# Side-chain replacements in a minibinder for a PIN domain protein

The target was a PIN domain-containing protein from Euryarchaeota.

Target sequence: MKLVLDTNILFSALIAGGKTRKLIITGNHDLHAPEYTFTELENHQDEIEKKTKLDKSDLQLLLNIILEQINITPKPEFENQLPKAEKTMGEVDPDDVPFLALALHLKADIWSDDKHFQKQGKVNVWKTPELIKHLNIK

Starting binder sequence: MKKKVKLSEEQKRFVKELIEVLKKVDNPKYREIVLDMLDVIFEIVENGGEGFDEFIEEGKEFLRKYYENQ

Computed backbone of the complex, before any changes:
Amino acid sequence: MKLVLDTNILFSALIAGGKTRKLIITGNHDLHAPEYTFTELENHQDEIEKKTKLDKSDLQLLLNIILEQINITPKPEFENQLPKAEKTMGEVDPDDVPFLALALHLKADIWSDDKHFQKQGKVNVWKTPELIKHLNIK
Amino acid sequence: MKKKVKLSEEQKRFVKELIEVLKKVDNPKYREIVLDMLDVIFEIVENGGEGFDEFIEEGKEFLRKYYENQ
């Protein structure tokens, strides 16, 4: 199944680990994120370092494990979907716009625990517990 | 309170080598093993890093077999 991850899924995999990390690393799924994801990761780097108790270089090494499983899509490839995504999500949460635009471009579902994505009907949205149940992960 | 974890140069080198193998591996069974090893390493680091060096010794056998089959 083809999934676009929001950045909070990546934060959860790094900080809390657990089934979220296992799904990303070993789940053998077609995972995608927009280039904007790097901006959000950098904006929260100090918080992630504090919560994980890892310095920058160690954190980057572990993040590289996760990112190896994710296809990062440059903005030009999905930018023609930004007007529709902005119309749909721009007043709800403008930071979600690139993620919806990429999902529209790829004809993918969204993996997110954020309630904001549930306020739109253009793409299917999976919360982590729903995704675990659907994939029958033990 | 969690103890700060700092990876040794040898530990970092092992993780980097597994990532490089993951980029090149064609055999699905080897890919699954490398991914499982990386997930275990993540768990070791989350739990304070204990057992990392012992796990590396086990992982060197996999790498030896992988390189012999290339």
């Amino acid at each position: 199944m083809k999934l676009v991850l929001d950045t909070n899924i990546l934060f959860s995999a790094l900080i809390a680990g657990g089934k979220t990390r296992k799904l990303i690393i070993t789940g053998n799924h077609d995972l995608h994120a927009p280039e904007y994801t790097f901006t959000e990761l950098e904006n929260h780097q100090d918080e992630i370092e504090k919560k994980t108790k890892l310095d920058k270089s160690d954190l980057q090494l572990l993040l590289n494990i996760i990112l190896e499983q994710i296809n990062i899509t440059p903005k030009p490839e999905f930018e023609n979907q930004l007007p529709k995504a902005e119309k749909t999500m721009g007043e709800v949460d403008p930071d979600d716009v690139p993620f919806l635009a990429l999902a529209l471009h790829l004809k993918a579902d969204i993996w997110s625990d954020d309630k904001h994505f549930q306020k739109q009907g253009k793409v299917n949205v999976w919360k982590t517990p729903e995704l675990i149940k659907h994939l029958n992960i033990k | 309170m969690k103890k700060k974890v700092k990876l040794s140069e040898e530990q970092k080198r092992f993780v980097k080598e597994l990532i490089e193998v993951l980029k090149k591996v064609d055999n699905p069974k080897y890919r699954e093993i490398v991914l499982d090893m990386l997930d275990v390493i993540f768990e070791i680091v989350e739990n304070g890093g204990e057992g990392f060096d012992e796990f590396i010794e086990e992982g060197k056998e996999f790498l030896r077999k992988y390189y012999e089959n290339q």

All structures were modeled, so every effect on binding should be read as a prediction rather than a measurement.

## 1. Mutant V15L, F42G

In the starting binder, the first incumbent, Val15 of helix 1 touched target Leu61 and Ile65, while Phe42 of helix 2 lay against target Arg21, Ile25, Leu62, Ile65 and Ile66. Together, V15L and F42G were expected to reduce affinity greatly, and both were discarded. No reliable binding arrangement emerged. Removing the ring probably left a hydrophobic patch uncovered, although the larger leucine may also have contributed.

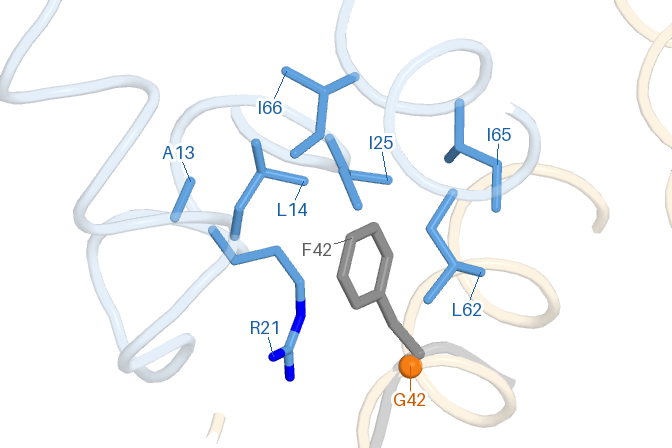
F42G laid onto the earlier pose near target Arg21, Ile25, Leu62, Ile65 and Ile66, with the old side chain gray, the new residue orange and the target blue. Only one of the repeated predictions is pictured each time, with dashes for its possible hydrogen bonds; the text goes by what most predictions agree on, which may be fewer bonds.

## 2. Mutant I19L, L38F

Binder Ile19 in helix 1 and Leu38 in helix 2 both rested on target Ile65. The paired replacements were expected to enhance affinity, and this mutant became the incumbent. Both new residues kept that contact, and Leu19 also reached target Asn64. Elsewhere, binder Asp39 lost its salt bridge to target Arg21, and binder Val45 eased away from target Leu62. Better hydrophobic packing around Ile65 may have outweighed these losses, but neither replacement could be credited alone.

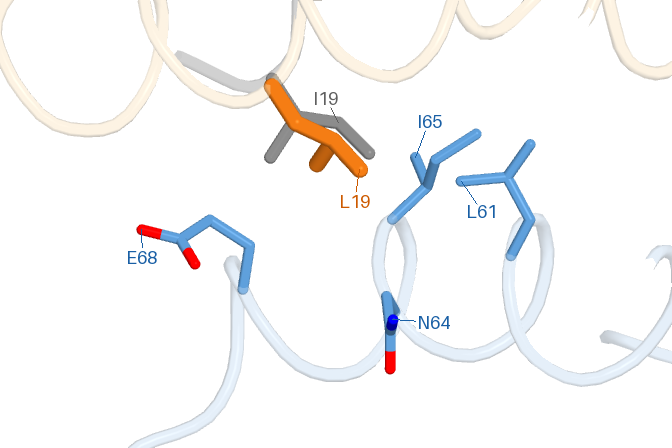
I19L beside target Leu61, Asn64, Ile65 and Glu68.

## 3. Mutant K2Q, K3S

In the binder's N-terminal loop, Lys2 grazed target Lys53, and Lys3 grazed target Thr52 and Lys53. Changing them to glutamine and serine was expected to reduce affinity, so the incumbent stood. Gln2 found no steady partner, Ser3 only brushed Lys53, and binder Val5 and Val45 gained packing on target Leu54 and Leu62, respectively. These contacts did not explain the decline.

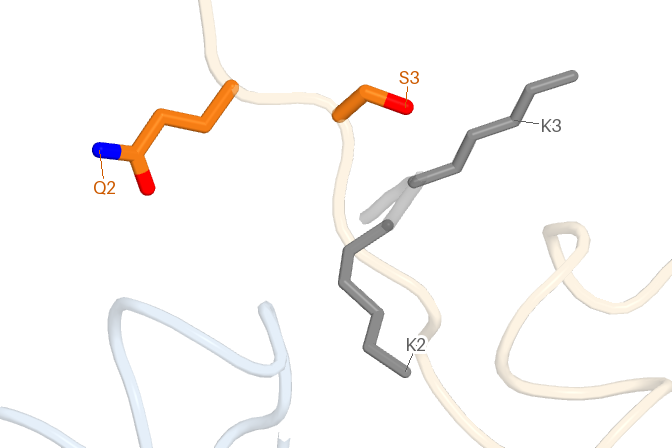
K2Q and K3S, with the old binder laid onto the new pose and no target residue close enough to draw.

## 4. Mutant E43Q

Binder Glu43, in helix 2, made only glancing contact with target Arg21. With E43Q, affinity was expected to remain about the same, and the replacement was not adopted. Gln43 had no steady contact, while binder Val45 regained target Leu62. The charge at this peripheral position apparently mattered little.

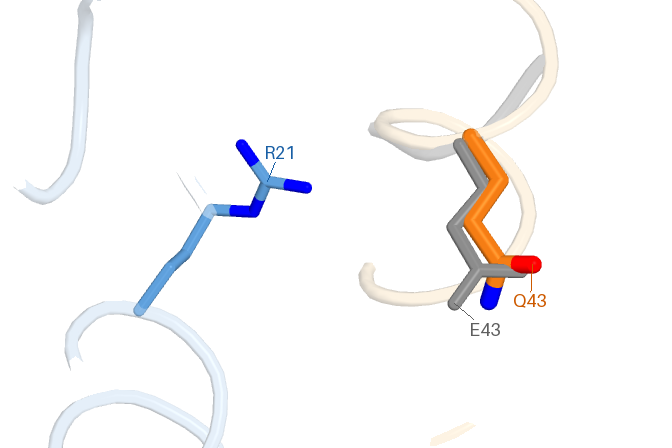
E43Q near target Arg21.

## 5. Mutant K2R, L7D

Both replacements fell in the binder's N-terminal loop, where Lys2 brushed target Lys53 and Leu7 met target Asp58 through packing and a backbone hydrogen bond. The combination was expected to reduce affinity sharply and was rejected. The complex could not be modeled with confidence. Placing a carboxylate beside Asp58 was a plausible cause, though its effect was not separated from that of K2R.

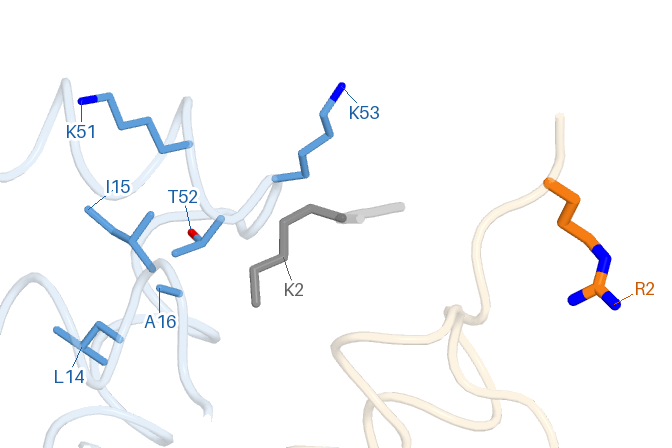
K2R laid onto the earlier pose near target Lys51, Thr52 and Lys53.

## 6. Mutant E46F

Binder Glu46, in helix 2, formed a salt bridge with target Arg21. A phenylalanine here was expected to reduce affinity, and the glutamate stayed. The ring packed against target Arg21, Thr52, Leu54 and Leu62, but this broader contact apparently could not repay the lost charge pair.

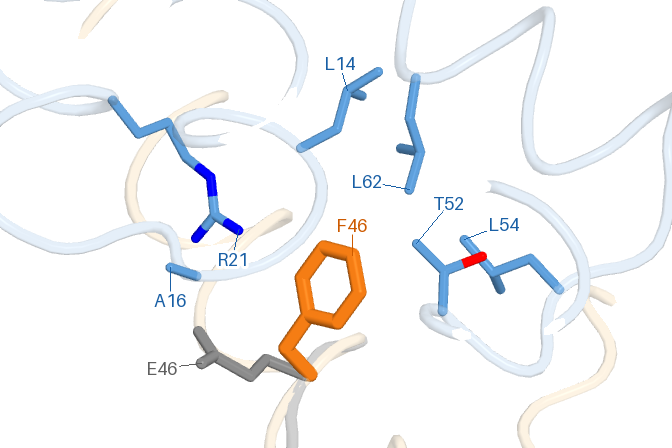
E46F among target Arg21, Thr52, Leu54 and Leu62.

## 7. Mutant K3E, K23E

Two binder charges were reversed: loop residue Lys3, which skimmed target Thr52 and Lys53, and Lys23 of helix 1, which lay against target Glu68. The mutant was expected to reduce affinity greatly and was set aside. It had no dependable pose. Repulsion between the new Glu23 and Glu68 was a reasonable explanation, but K3E could have shared the blame.

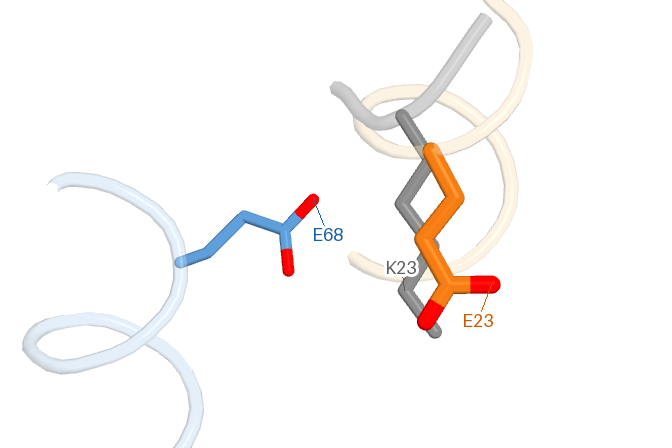
K23E beside target Glu68.

## 8. Mutant V45L

In the incumbent, Val45 of helix 2 lightly touched target Leu54 and Leu62. Lengthening it to leucine was expected to reduce affinity, so valine was retained. Leu45 packed on Leu62, binder Lys2 and Lys4 engaged target Lys53, and binder Asp39 recovered its bridge to target Arg21. However, binder Val15 lost target Ile65, suggesting that the extra bulk disturbed packing elsewhere.

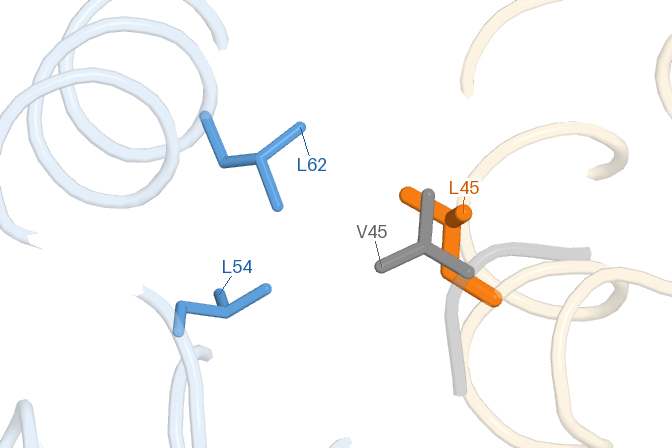
V45L beside target Leu54 and Leu62.

## 9. Mutant K2R, F42R

Arginine replaced both binder Lys2, which grazed target Lys53 from the loop, and Phe42, which covered the patch around target Ile25, Leu62 and Ile66 from helix 2. The pair was expected to reduce affinity severely and was dropped. No convincing complex was obtained. A positive charge among hydrophobic residues and beside target Arg21 was probably costly, although K2R was again present.

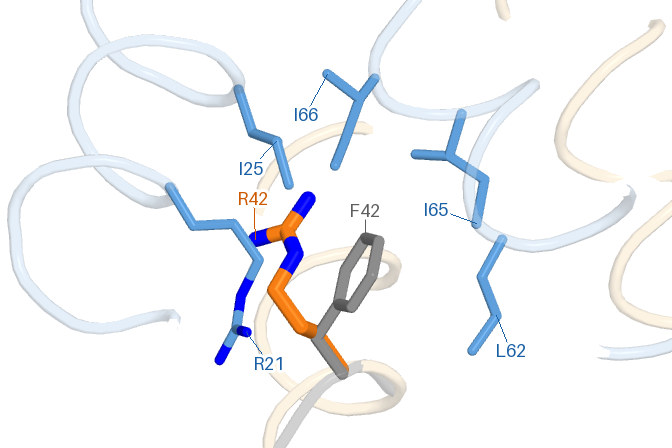
F42R laid onto the earlier pose among target Arg21, Ile25, Leu62, Ile65 and Ile66.

## 10. Mutant L19I, L22A

In binder helix 1, Leu19 touched target Asn64 and Ile65, and Leu22 rested on target Glu68. Restoring isoleucine at 19 while shortening 22 to alanine was expected to reduce affinity, and both leucines were kept. Ile19 retained both partners, whereas Ala22 scarcely reached Glu68. The lost packing was the more visible cause, though the change in branching at 19 might also have mattered.

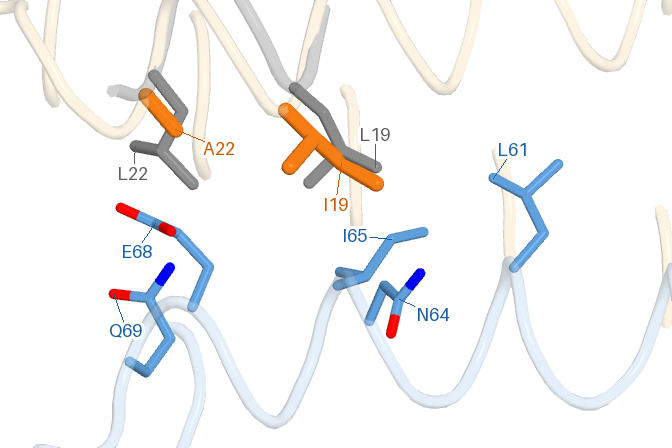
L19I and L22A near target Asn64, Ile65 and Glu68.

## 11. Mutant K12H, D39H

Binder Lys12 of helix 1 hydrogen-bonded to target Ser57, formed a salt bridge with Asp58 and packed on Leu61. Binder Asp39 of helix 2 paired with target Lys22. Histidine at both positions was expected to reduce affinity greatly, leaving the incumbent in place. His12 merely packed on Asp58 and Leu61, and His39 had no steady contact. Shorter than lysine and mostly uncharged, histidine probably could not reproduce the polar bonds at 12, but the replacements were not tested separately.

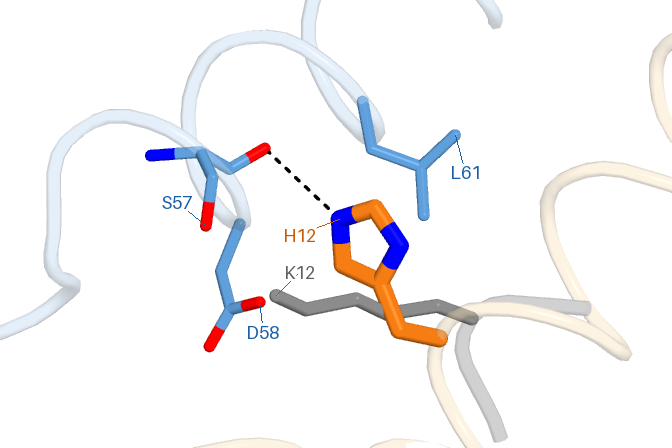
K12H beside target Ser57, Asp58 and Leu61.

## 12. Mutant L7D, F42W

Binder Leu7 held the loop against target Asp58, and Phe42 of helix 2 covered the hydrophobic patch beside target Arg21. L7D with F42W was expected to reduce affinity steeply, and neither was kept. In a shifted pose, Trp42 preserved the old contacts and added target Leu14, while binder Leu19, Arg31 and Phe38 also gained partners. Yet Asp7 lost its hold, binder Lys6 lost a salt bridge to target Asp55, and binder Lys12 lost its bonds to target Ser57 and Asp58. Repulsion at Asp7, the larger ring, or both may have displaced the binder.

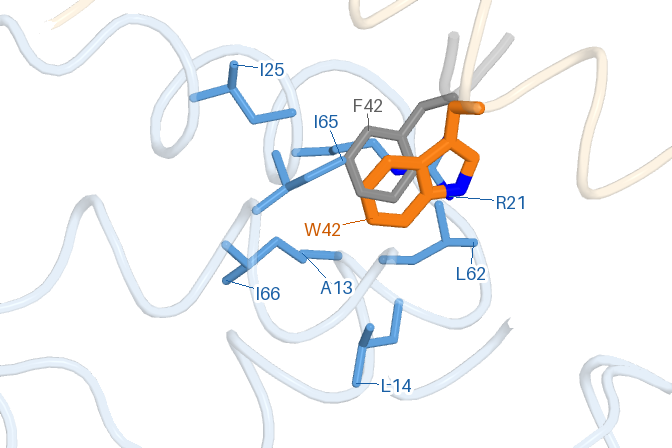
F42W among target Leu14, Arg21, Ile25, Leu62, Ile65 and Ile66.

## 13. Mutant D39L

Binder Asp39, in helix 2, formed a salt bridge with target Lys22. Exchanging it for leucine was expected to enhance affinity, and the mutant became the incumbent. Leu39 packed against target Arg21, Lys22, Ile25 and Thr26. Arginine and lysine have long hydrocarbon stems, which with Ile25 probably offered a nonpolar surface worth more than the charge pair. Histidine had made no such contacts in mutant 11.

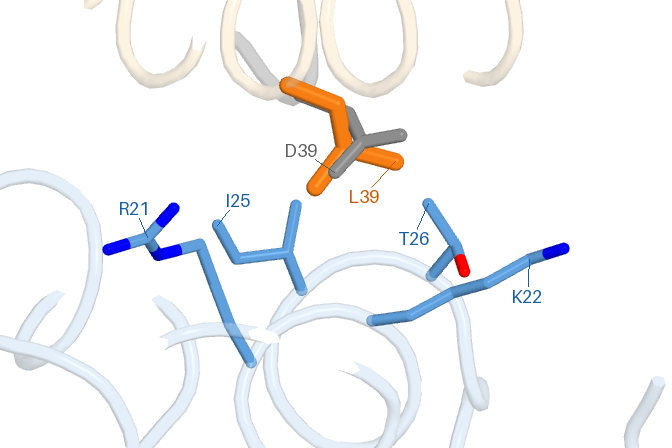
D39L beside target Arg21, Lys22, Ile25 and Thr26.

## 14. Mutant K2Q, V45D

In the new incumbent, loop residue Lys2 brushed target Lys53, and Val45 of helix 2 packed on target Leu54. These two replacements were expected to reduce affinity greatly and were discarded. The binder could not be placed reliably. Burying an aspartate against leucine was likely unfavorable, although K2Q may have added to the cost.

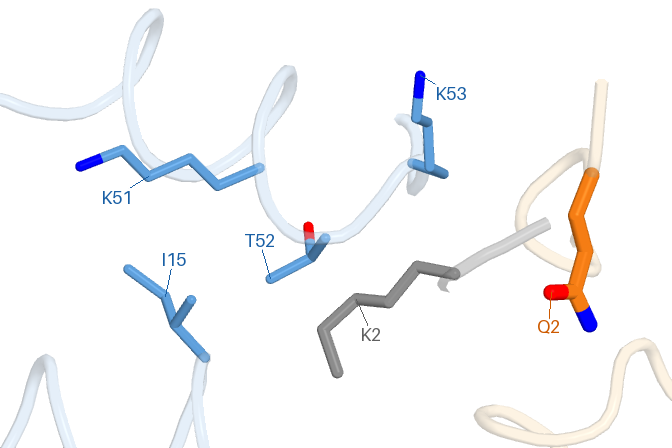
K2Q laid onto the earlier pose near target Ile15, Lys51, Thr52 and Lys53.

## 15. Mutant V45S

Here the only replacement was at binder Val45, the helix 2 residue resting on target Leu54. Serine, too, was expected to reduce affinity greatly, and valine remained. Ser45 only skimmed target Leu54 and Leu62. Together with the leucine and aspartate mutants, this suggested a site needing a nonpolar side chain of modest size.

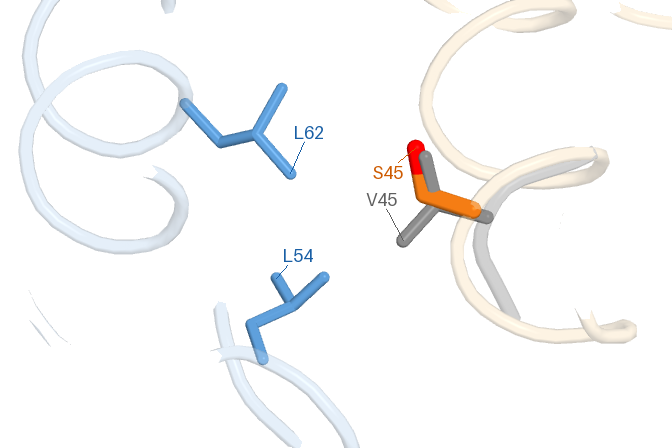
V45S near target Leu54 and Leu62.

## 16. Mutant F42A, G49L

Binder Phe42 of helix 2 touched target Arg21, Ile25, Leu62, Ile65 and Ile66, whereas Gly49, in a binder loop, had no steady contact. The double replacement was expected to reduce affinity drastically and was rejected. No trustworthy pose was found. Alanine probably left the patch uncovered, and leucine may have strained a loop suited to flexible glycine.

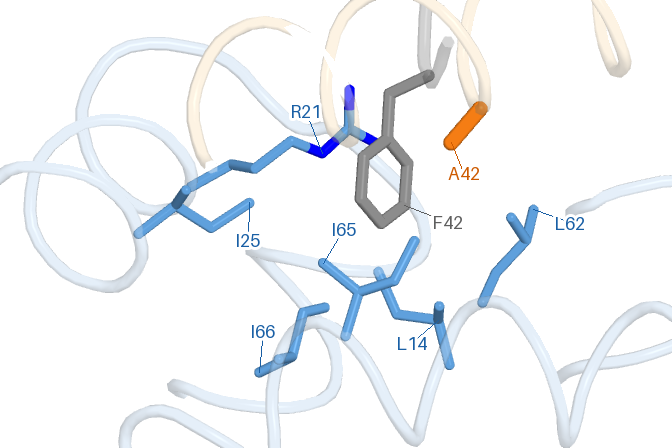
F42A laid onto the earlier pose among target Arg21, Ile25, Leu62, Ile65 and Ile66.

## 17. Mutant L35W

Binder Leu35, in helix 2, packed on target Ile25 and Thr26. Tryptophan was expected to reduce affinity and was not carried forward. Trp35 kept Ile25 and reached target Ile65, Glu68 and Gln69, but both it and binder Leu39 lost Thr26. The bulky ring may have spoiled the close fit there.

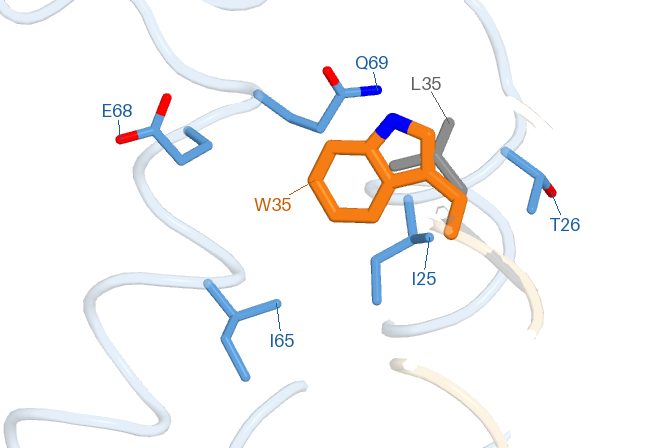
L35W among target Ile25, Thr26, Ile65, Glu68 and Gln69.

## 18. Mutant L39M

Binder Leu39 of helix 2 lay against target Arg21, Lys22, Ile25 and Thr26. Methionine was expected to leave affinity essentially unchanged, so the incumbent stood. Met39 kept all these partners except Thr26, suggesting that nonpolar character mattered more here than exact shape.

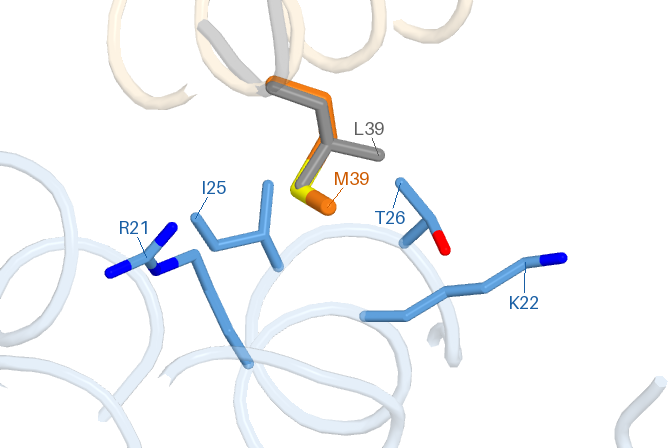
L39M beside target Arg21, Lys22, Ile25 and Thr26.

## What the predictions favored

The best design was mutant 13, carrying I19L, L38F and D39L. Its interface was modeled with confidence, and it was expected to enhance affinity greatly over the starting binder.

Final binder sequence: MKKKVKLSEEQKRFVKELLEVLKKVDNPKYREIVLDMFLVIFEIVENGGEGFDEFIEEGKEFLRKYYENQ

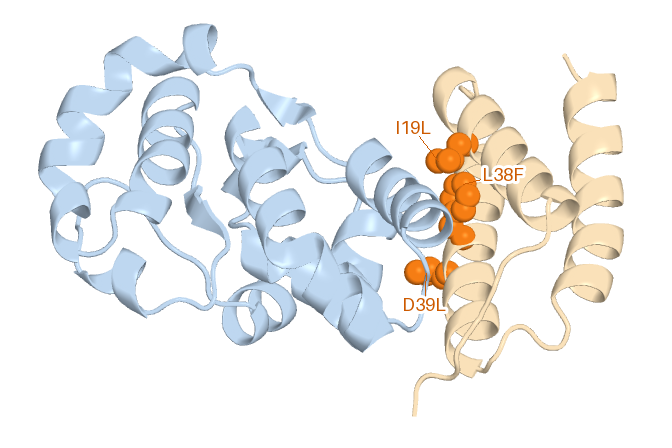
The final complex, with the target pale blue, the binder pale orange and the side chains that differ from the start as orange spheres.

The predictions favored hydrophobic coverage of target Ile25, Leu61, Leu62, Ile65 and Ile66. Binder Phe42 made the broadest contact, and every mutant that changed it fared far worse, though each carried a second replacement. Binder Val15, Leu19 and Phe38 surrounded target Ile65, with Leu22 resting on target Glu68. Leucine suited binder position 35, leucine or methionine suited 39, and compact valine suited 45.

Around this core, the models favored complementary charges: binder Lys12 with target Asp58, and binder Glu46 with target Arg21. The binder's loop was held by backbone hydrogen bonds from Val5 to target Lys53 and from Leu7 to target Asp58.

The predictions argued against small or charged residues at binder position 42, polar residues at 45, extra bulk at 35 or 45 and, less certainly, acids facing target Asp58 or Glu68. Trading a salt bridge for packing was favored at 39 but not at 46, so added contact alone did not make a better design.